# Mutations in an antibody Fv against a bacterial RidA family protein

The binder, an antibody Fv, covers a surface of a bacterial RidA family protein where the end of a helix lies beside several loops and the C-terminal tail. This patch combines exposed backbone, small residues and scattered charges.

Target sequence: MEKQSVKAVSTKEAPAAIGPYSQGVVAGDFLFISGQLALDPKSGEFIDGDITAMTRQVIRNVKAIAQSAGGDLDKVVKTTLYLADMGDFGAVNEVYAQYFKGVLPARAVVQAAALPKGGRIEMEAIVKLT

Starting design: VH: EVQLVQSGAEVKKPGESLKISCKGSGYTFAYYWIGWVRQMPGKGLEWMGIIYPNIGLTRYSPSFQGQVTISADKSITTAYLQWSSLKASDTAMYYCARSHDGYGRRGIDLWGQGTLVTVSS VL: DIVMTQTPLSSPVTLGQPASISCRSSQSLLYRDGNNLLSWLQQRPGQPPRLLIYEASNRASGVPDRFSGSGAGTDFTLKISRVEAEDVGVYYCMQSLKLPYTFGGGTKVEIK

Predicted starting complex, target first:
Amino acid sequence: MEKQSVKAVSTKEAPAAIGPYSQGVVAGDFLFISGQLALDPKSGEFIDGDITAMTRQVIRNVKAIAQSAGGDLDKVVKTTLYLADMGDFGAVNEVYAQYFKGVLPARAVVQAAALPKGGRIEMEAIVKLT
Amino acid sequence: EVQLVQSGAEVKKPGESLKISCKGSGYTFAYYWIGWVRQMPGKGLEWMGIIYPNIGLTRYSPSFQGQVTISADKSITTAYLQWSSLKASDTAMYYCARSHDGYGRRGIDLWGQGTLVTVSS
Amino acid sequence: DIVMTQTPLSSPVTLGQPASISCRSSQSLLYRDGNNLLSWLQQRPGQPPRLLIYEASNRASGVPDRFSGSGAGTDFTLKISRVEAEDVGVYYCMQSLKLPYTFGGGTKVEIK
């Protein structure tokens, strides 16, 4: 068993962790990315815009964390989307399709009663690094 | 200019330690994987292991696990290969090489000039 | 480990004539994105390896178009359409689908 089996990941190119969690954790060949909200990486505030803009920001935050650990979106194997309103799914899915191509990640989409900070969309992801 | 520059040739005795270096320049060093490759005299190429410098994530070939240490210091854009106790059979040319991801997609597109390590009593 | 088998071991070629090098892998090198993770490297005498072909068929930057790669799955070929004096050296295939990365045994190309 390797001594370095778990490693926290942190990057300034994604919103800072503001609680008892890591932006991502590497365990074995996999990176587990914390649920990302549509926050600006620099300010930590929600971006201005509609659900389409929010979805792009969420995916960019996931991408930044993946890249900091040696992956990218094309190495994502699982996503989970949490929506405040399932009525947004069509618009979210159109943006999602622009970023995930080829052999697509396994995916779940669920409507949540509430999201952190009053968010409208949250995405978590699992990346196969090696 | 994008390049990997390795430390100079080494002549060592069995049992001595050694740390050789690979300095990257002209690109964002921390965000590319660096691998190490051994070439024994008159022989082919052997993959030793790989590191992602940004977080220090390493993976070794089973043949080299426990035999060497791969490390990096991103603040000085340098990767390292280290032995705690050299053997005569460690005599070889050692290359560092850059790749874009852990699967080696887009190939191993940048190679260092090599470091000759000679271990003899 | 994925075993890579290269043939021939030596390829003496008349200047200006074609050369063809075969590489077989013990497992398919097809990655989930549809690319075969097979590279060809050139090592000229006294020099480090140089990337020629990646993902079976894509020429690396600065590689002349007389070099071409083909194949899929477990069978791959490097062709040099007209061998020049500067092409003398050892050619290696390498798989990067699974760690550890593994190389073929090499093919020495020389002018006869």
């Amino acid at each position: 068993m390797e001594k370095q089996s778990v490693k926290a990941v942190s990057t300034k190119e994604a919103p800072a962790a503001i609680g008892p969690y890591s932006q991502g954790v590497v365990a074995g060949d996999f990176l587990f990315i914390s649920g990302q909200l549509a926050l600006d990486p620099k300010s930590g505030e929600f971006i201005d815009g509609d659900i389409t803009a929010m979805t792009r920001q969420v995916i960019r935050n996931v991408k930044a964390i993946a890249q900091s650990a040696g992956g990218d979106l094309d190495k994502v194997v699982k996503t989970t989307l949490y929506l405040a309103d399932m009525g947004d799914f069509g618009a979210v899915n159109e943006v999602y399709a622009q970023y995930f191509k080829g052999v697509l990640p396994a995916r779940a989409v669920v409507q949540a009663a509430a999201l952190p900070k009053g968010g409208r969309i949250e995405m978590e992801a699992i990346v196969k690094l090696t | 200019e994008v390049q990997l520059v390795q430390s100079g040739a080494e002549v060592k005795k069995p049992g001595e330690s050694l740390k050789i270096s690979c300095k990257g320049s002209g690109y964002t060093f921390a965000y590319y994987w660096i691998g190490w490759v051994r070439q024994m005299p008159g022989k082919g190429l052997e993959w030793m292991g790989i590191i992602y410098p940004n977080i220090g994530l390493t993976r070794y070939s089973p043949s080299f696990q426990g035999q060497v240490t791969i490390s990096a210091d991103k603040s000085i854009t340098t990767a390292y290969l280290q032995w705690s106790s050299l053997k005569a059979s460690d005599t070889a040319m050692y290359y560092c090489a850059r790749s874009h991801d852990g699967y080696g997609r887009r190939g191993i597109d940048l190679w260092g000039q090599g470091t000759l390590v000679t271990v003899s009593s | 480990d994925i075993v890579m088998t290269q043939t021939p071991l030596s390829s003496p070629v008349t200047l200006g004539q074609p050369a063809s090098i075969s590489c077989r892998s013990s497992q398919s090198l097809l990655y989930r994105d549809g690319n075969n993770l097979l590279s060809w490297l050139q090592q000229r005498p006294g020099q480090p390896p140089r990337l020629l072909i990646y993902e079976a068929s894509n020429r690396a930057s600065g590689v002349p178009d007389r070099f071409s790669g083909s194949g899929a799955g477990t069978d791959f070929t490097l062709k040099i359409s007209r061998v020049e004096a500067e092409d003398v050296g050892v050619y290696y295939c390498m798989q990067s689908l699974k760690l550890p990365y593994t190389f073929g045994g090499g093919t020495k190309v020389e002018i006869k």

All structures are computed models, and the binding outcomes drawn from them are predictions, not measurements. Numbering is sequential along each chain, and binder residues are labelled VH or VL.

At the start, VH Tyr31, Trp33, Tyr52, Asn54 and Ile55 surround the target's helix end, Gln67 to Gly70. VH Arg59 and Tyr103 reach its tail, while VH Arg105 and VL Arg32 meet target Asp74. Each round is compared with the reference, the best design so far.

## Round 1: VH Asn54 to Tyr, VH Ile55 to Asn, VL Arg32 to Phe

What these mutations produce is much weaker predicted binding. In the reference, VH Asn54 hydrogen-bonds to the backbone of target Ser68, VH Ile55 rests against Lys7 and Ala69, and VL Arg32 bonds to the backbone of Asp74 and Val76. Phe cannot donate such bonds, but the variant has no reliable placement and no single mutation can be blamed.

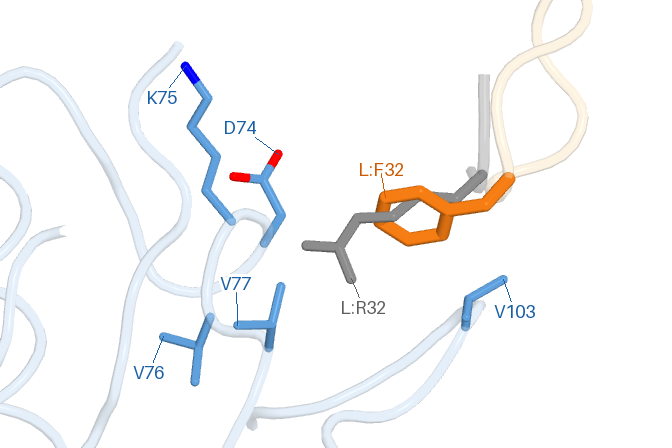
VL Arg32 to Phe near target Asp74, Val76 and Val103, with the old side chain gray, the new one orange and target residues blue. Dashes in these pictures mark polar contacts in a single prediction; only those that persist from model to model count as bonds in the text.

## Round 2: VH Tyr52 to Phe, VH Leu57 to Glu, VH Tyr103 to Met

For this combination, predicted binding is far lower. It removes the hydroxyl of VH Tyr52 near target Gln67 and the ring of VH Tyr103 against Lys75 and Thr130. It also puts a charge where VH Leu57 grazes nonpolar Val26, Ala69 and Leu129. The modelled complex is too uncertain to separate these effects.

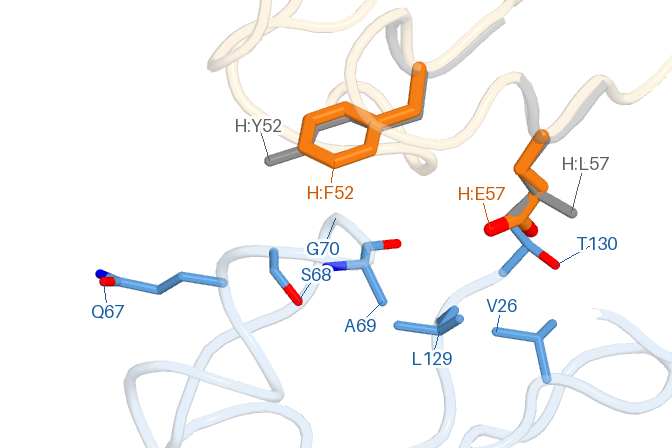
VH Tyr52 to Phe and Leu57 to Glu, with target Val26, Gln67 to Gly70 and Leu129.

## Round 3: VH Tyr52 to Leu, VH Leu57 to Ile, VH Tyr103 to Trp

The predicted outcome of these mutations is a large loss of binding. VH Tyr52 gives up the ring that covers target Ala69 and Gly70, while VH position 103 grows bulkier beside the tail. Poor shape matching is plausible, although no dependable complex confirms it.

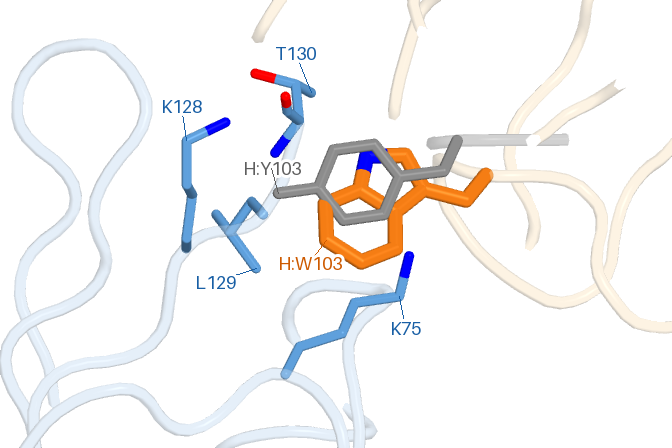
VH Tyr103 to Trp, with target Lys75 and Lys128 to Thr130.

## Round 4: VH Trp33 to Tyr, VH Tyr52 to Ser, VH Gly102 to His

This set is flagged for a large predicted affinity loss. VH Trp33 hydrogen-bonds to the backbone of target Gly70, and both it and VH Tyr52 lie against that glycine. Smaller replacements may uncover it, and His may crowd the spot where VH Gly102 skims target Lys75 and Leu129. The new contacts are unresolved.

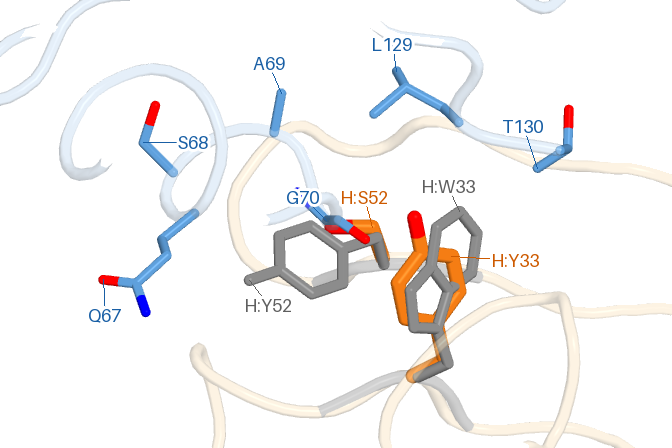
VH Trp33 to Tyr and Tyr52 to Ser, with target Gln67 to Gly70, Leu129 and Thr130.

## Round 5: VH Tyr52 to Gln

This mutation leaves the predicted hold on the target much looser than in the reference. Gln can hydrogen-bond, but lacks a broad face to lay over target Ala69 and Gly70. Although the variant cannot be placed reliably, the result suggests that polarity alone is insufficient here.

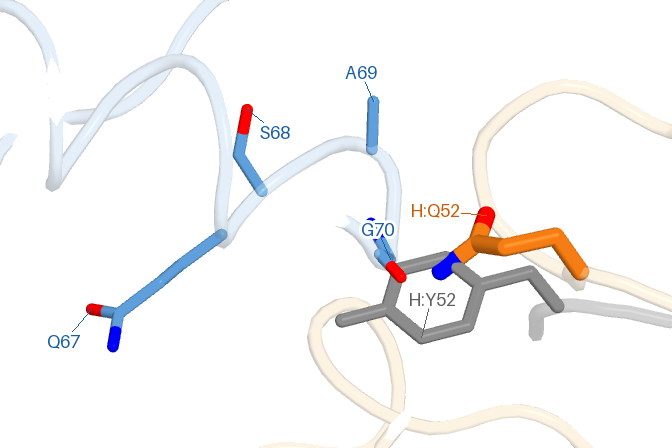
VH Tyr52 to Gln, with target Gln67 to Gly70.

## Round 6: VH Ile55 to Leu, VH Tyr103 to Trp, VL Leu99 to Val

What this trio produces is far weaker modelled binding. The original residues meet target Lys7 and Ala69 (VH Ile55), Lys75 and the tail (VH Tyr103) and, marginally, Thr130 (VL Leu99). Their replacements keep the chemistry but alter the shape, and no trustworthy arrangement emerges. VH Trp103 also appears in round 3, but neither round isolates it.

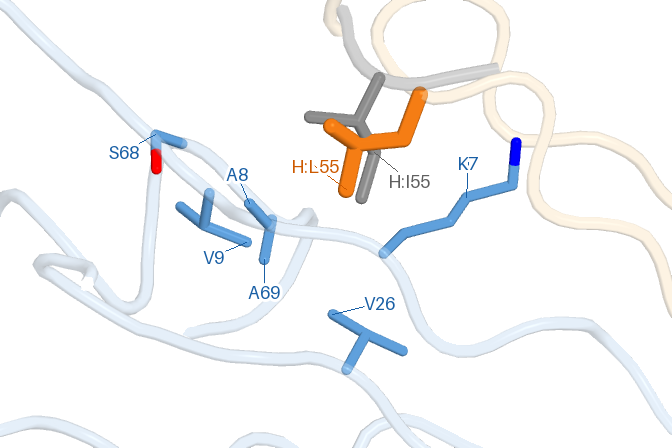
VH Ile55 to Leu, with target Lys7, Val9, Val26 and Ala69.

## Round 7: VH Asn54 to Ser

For this mutation, computed binding is much lower. VH Asn54 hydrogen-bonds to the backbone of target Ser68. The shorter side chain may not span that gap, though the variant's own contacts are uncertain.

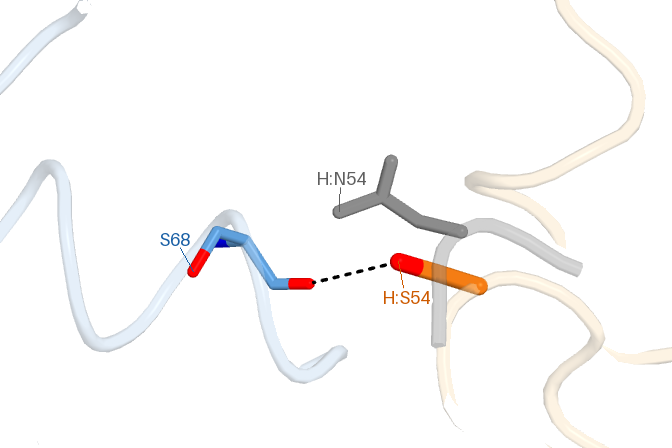
VH Asn54 to Ser, beside target Ser68.

## Round 8: VH Asn54 to Glu

The outcome of this mutation is a large predicted loss of binding. Glu cannot donate a hydrogen bond to target Ser68, and negative charge generally suits a helix's C-terminal end poorly. No clear binding mode results, but both single replacements suggest that the Asn amide matters.

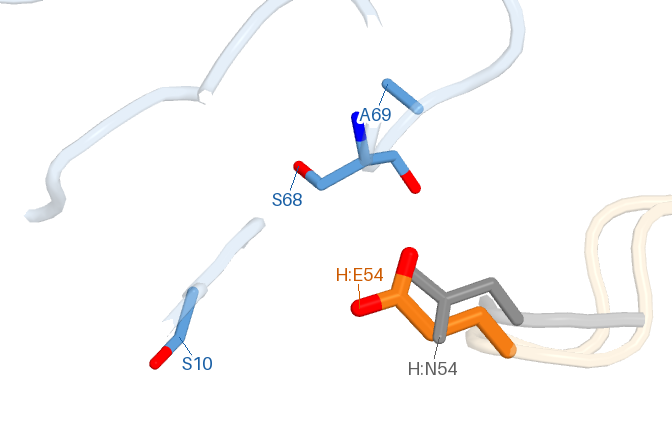
VH Asn54 to Glu, with target Ser10, Ser68 and Ala69.

## Round 9: VH Arg59 to Lys

The prediction flags this mutation for an affinity loss. VH Arg59 forms a salt bridge with target Asp29 and a hydrogen bond to Thr130. Lys keeps the charge, but its compact amine may not reach both partners. Its position remains undetermined.

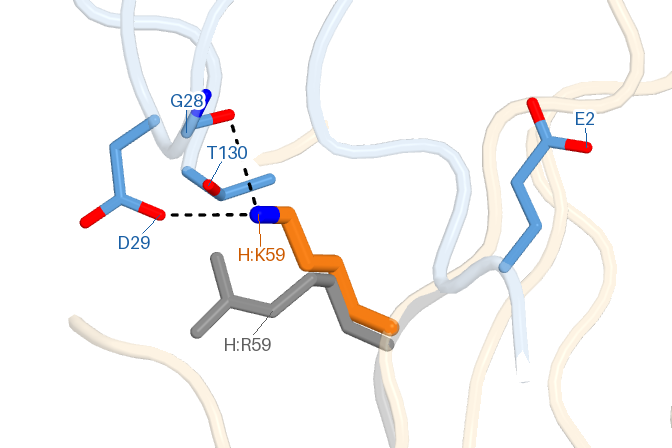
VH Arg59 to Lys, with target Glu2, Gly28, Asp29 and Thr130.

## Round 10: VH Arg59 to Leu

Leu leaves the modelled hold far looser than in the reference. Its side chain can neither pair with target Asp29 nor bond to Thr130, and the binder finds no convincing placement. The milder loss with Lys suggests that charge supplies part of what Arg contributes.

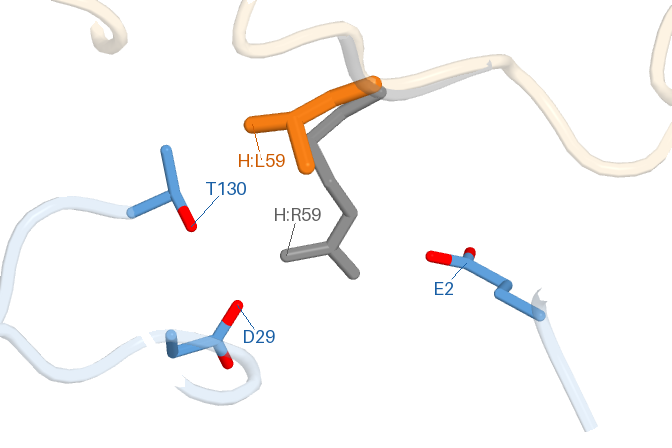
VH Arg59 to Leu, with target Glu2, Asp29 and Thr130.

## Round 11: VH Tyr52 to Leu

What this mutation produces on its own is much weaker predicted binding. Leu is nonpolar but branched, and probably cannot cover target Ala69 and Gly70 as a flat ring does. The complex is too poorly defined to check this.

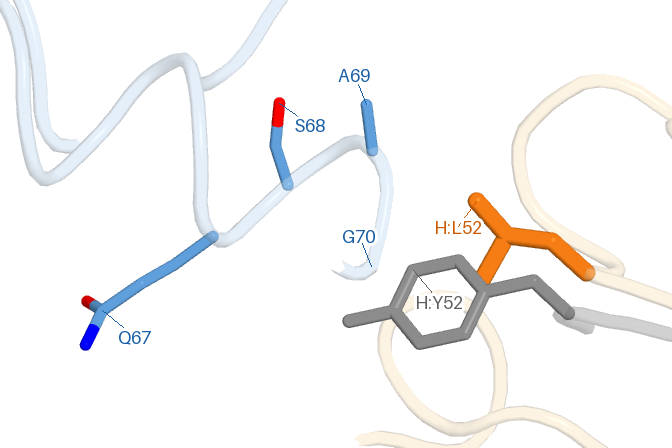
VH Tyr52 to Leu, with target Gln67 to Gly70.

## Round 12: VH Tyr52 to Phe

For this mutation alone, predicted binding is higher, and the variant becomes the reference. The hydrogen bond to the backbone of target Gln67 disappears, while the ring stays on Ala69 and Gly70 and adds Ser68. The ring therefore seems more valuable than the hydroxyl. The loss in round 2 likely involves one or both accompanying mutations.

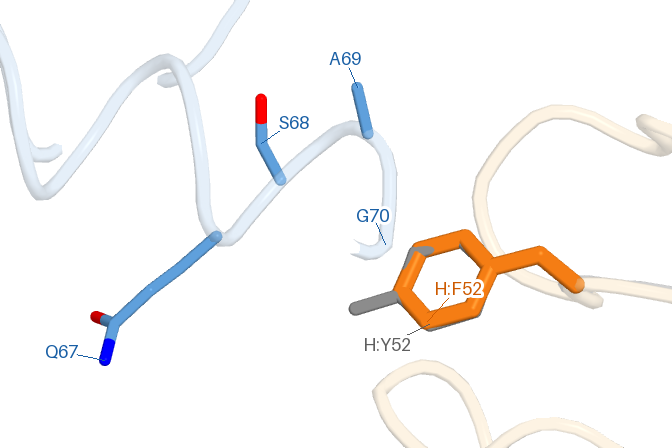
VH Tyr52 to Phe, with target Gln67 to Gly70.

## Round 13: VH Asp101 to His

The outcome of this mutation is a predicted gain in binding, and it is carried forward with VH Phe52. VH Asp101 lies against target Lys75, whereas His makes no lasting target contact.

Elsewhere, hydrogen bonds form from VH Tyr31 to target Thr11, from VL Tyr31 to the backbone of Asp74, and between the backbones of VL Arg32 and target Val103. VH Tyr103 loses its bond to Lys128. The benefit appears indirect, perhaps through resettling of the binder's loops.

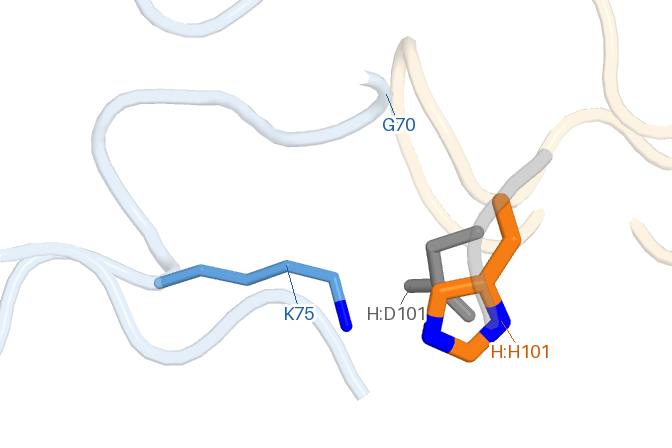
VH Asp101 to His, with target Gly70 and Lys75.

## Round 14: VL Leu37 to Ala

This mutation is flagged as roughly neutral for predicted affinity. Neither side chain at this CDR-L1 position keeps contact with the target, which fits the result. The reference retains Leu.

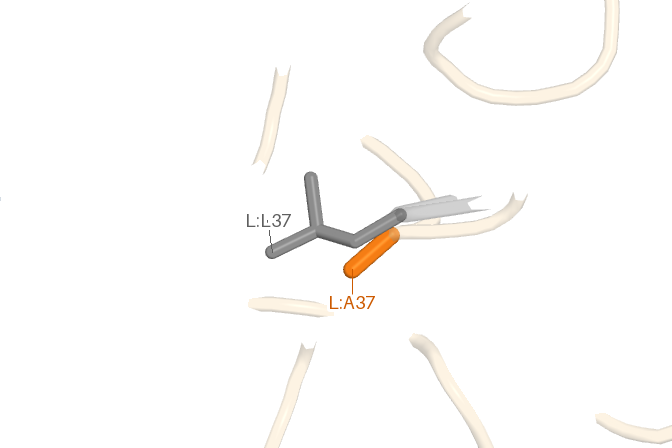
VL Leu37 to Ala, with no target residue close enough to draw.

## Round 15: VH Tyr32 to Lys, VH Arg105 to Ala, VL Leu37 to Ala

Together these mutations leave the predicted hold much tighter, and all three enter the reference. None of the new residues steadily touches the target, and the salt bridge from VH Arg105 to target Asp74 is gone, as is a backbone hydrogen bond from VH Ile55 to Lys7.

However, VH Tyr103 now bonds through its backbone to target Lys75, bonds to the backbone of Lys128 and presses against Leu129. VL Asp33 also no longer sits close to the like-charged target Asp74. Better seating of CDR-H3 and less repulsion could explain the gain. VL Ala37 alone is about neutral, so the VH mutations probably matter, but neither is isolated.

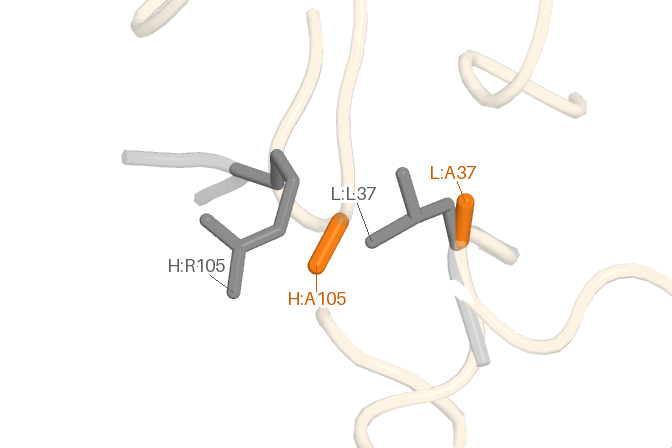
VH Arg105 to Ala and VL Leu37 to Ala, with no target residue close enough to draw.

## Round 16: VH Tyr103 to Gln

What this mutation produces is far weaker computed binding. Tyr engages target Lys75 and Lys128 to Thr130, whereas Gln only brushes Gln67, Asp72 and Asp74. VH Ile55 leaves target Lys7, and VL Asp33 again approaches Asp74. A new bond from VH His101 to the backbone of Leu129 apparently cannot replace the ring as an anchor.

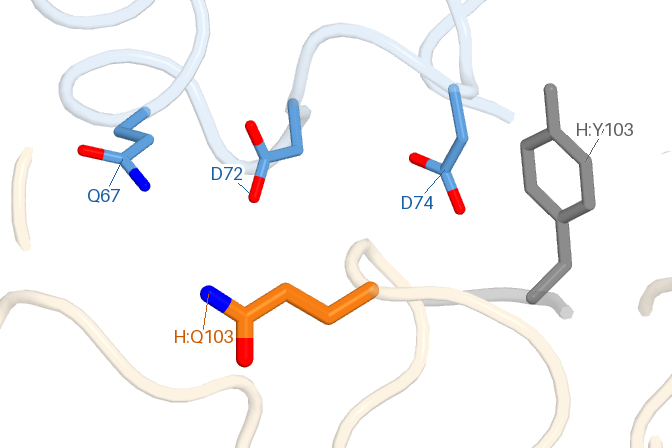
VH Tyr103 to Gln, with target Gln67, Asp72 and Asp74.

## Round 17: VH Phe52 to Ser

For this mutation, predicted binding is lower. Phe covers target Ser68 to Gly70, while Ser scarcely reaches Ala69. VH Ile55 shifts from target Lys7 and Val9 to Val26, and VH Arg59 loses its bond to Thr130. New packing by VH Tyr103 on Lys128 and VL Tyr31 on Lys75 seems insufficient to offset the missing ring.

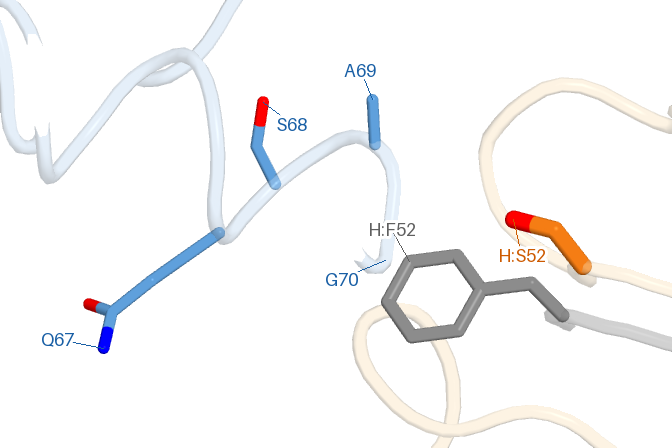
VH Phe52 to Ser, with target Gln67 to Gly70.

## The best design and what the target favors

The best design comes from round 15 and is predicted to bind far better than the start, with a confidently modelled interface. It carries VH Lys32, Phe52, His101 and Ala105, and VL Ala37.

Final design: VH: EVQLVQSGAEVKKPGESLKISCKGSGYTFAYKWIGWVRQMPGKGLEWMGIIFPNIGLTRYSPSFQGQVTISADKSITTAYLQWSSLKASDTAMYYCARSHHGYGARGIDLWGQGTLVTVSS VL: DIVMTQTPLSSPVTLGQPASISCRSSQSLLYRDGNNALSWLQQRPGQPPRLLIYEASNRASGVPDRFSGSGAGTDFTLKISRVEAEDVGVYYCMQSLKLPYTFGGGTKVEIK

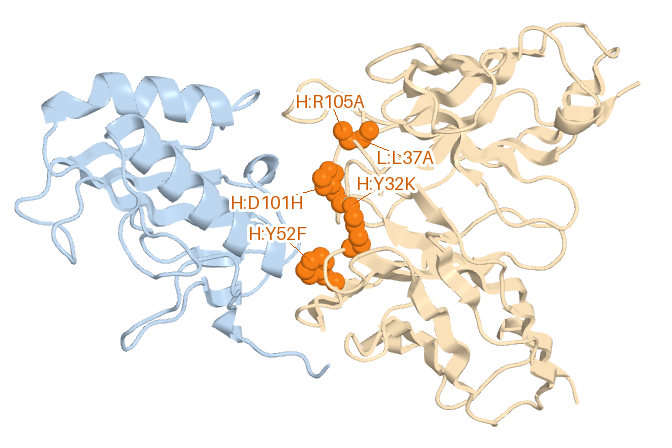
The whole final complex, with the target pale blue, the binder pale orange and side chains that differ from the start as orange spheres.

The predictions favor aromatic anchors: Phe at VH 52 over target Ser68 to Gly70, and Tyr at VH 103 between target Lys75 and the tail. They also favor Asn at VH 54 for the backbone of target Ser68, and Arg at VH 59 for target Asp29 and Thr130. VH Tyr31, Trp33 and Ile55 and VL Tyr31 and Arg32 add packing or hydrogen bonds, though none is tested alone.

Residues without steady target contacts can also improve predicted binding, even at the cost of a salt bridge. The changes to avoid, by these predictions, are removing either anchor ring, shortening or charging VH Asn54, and replacing VH Arg59, even with Lys.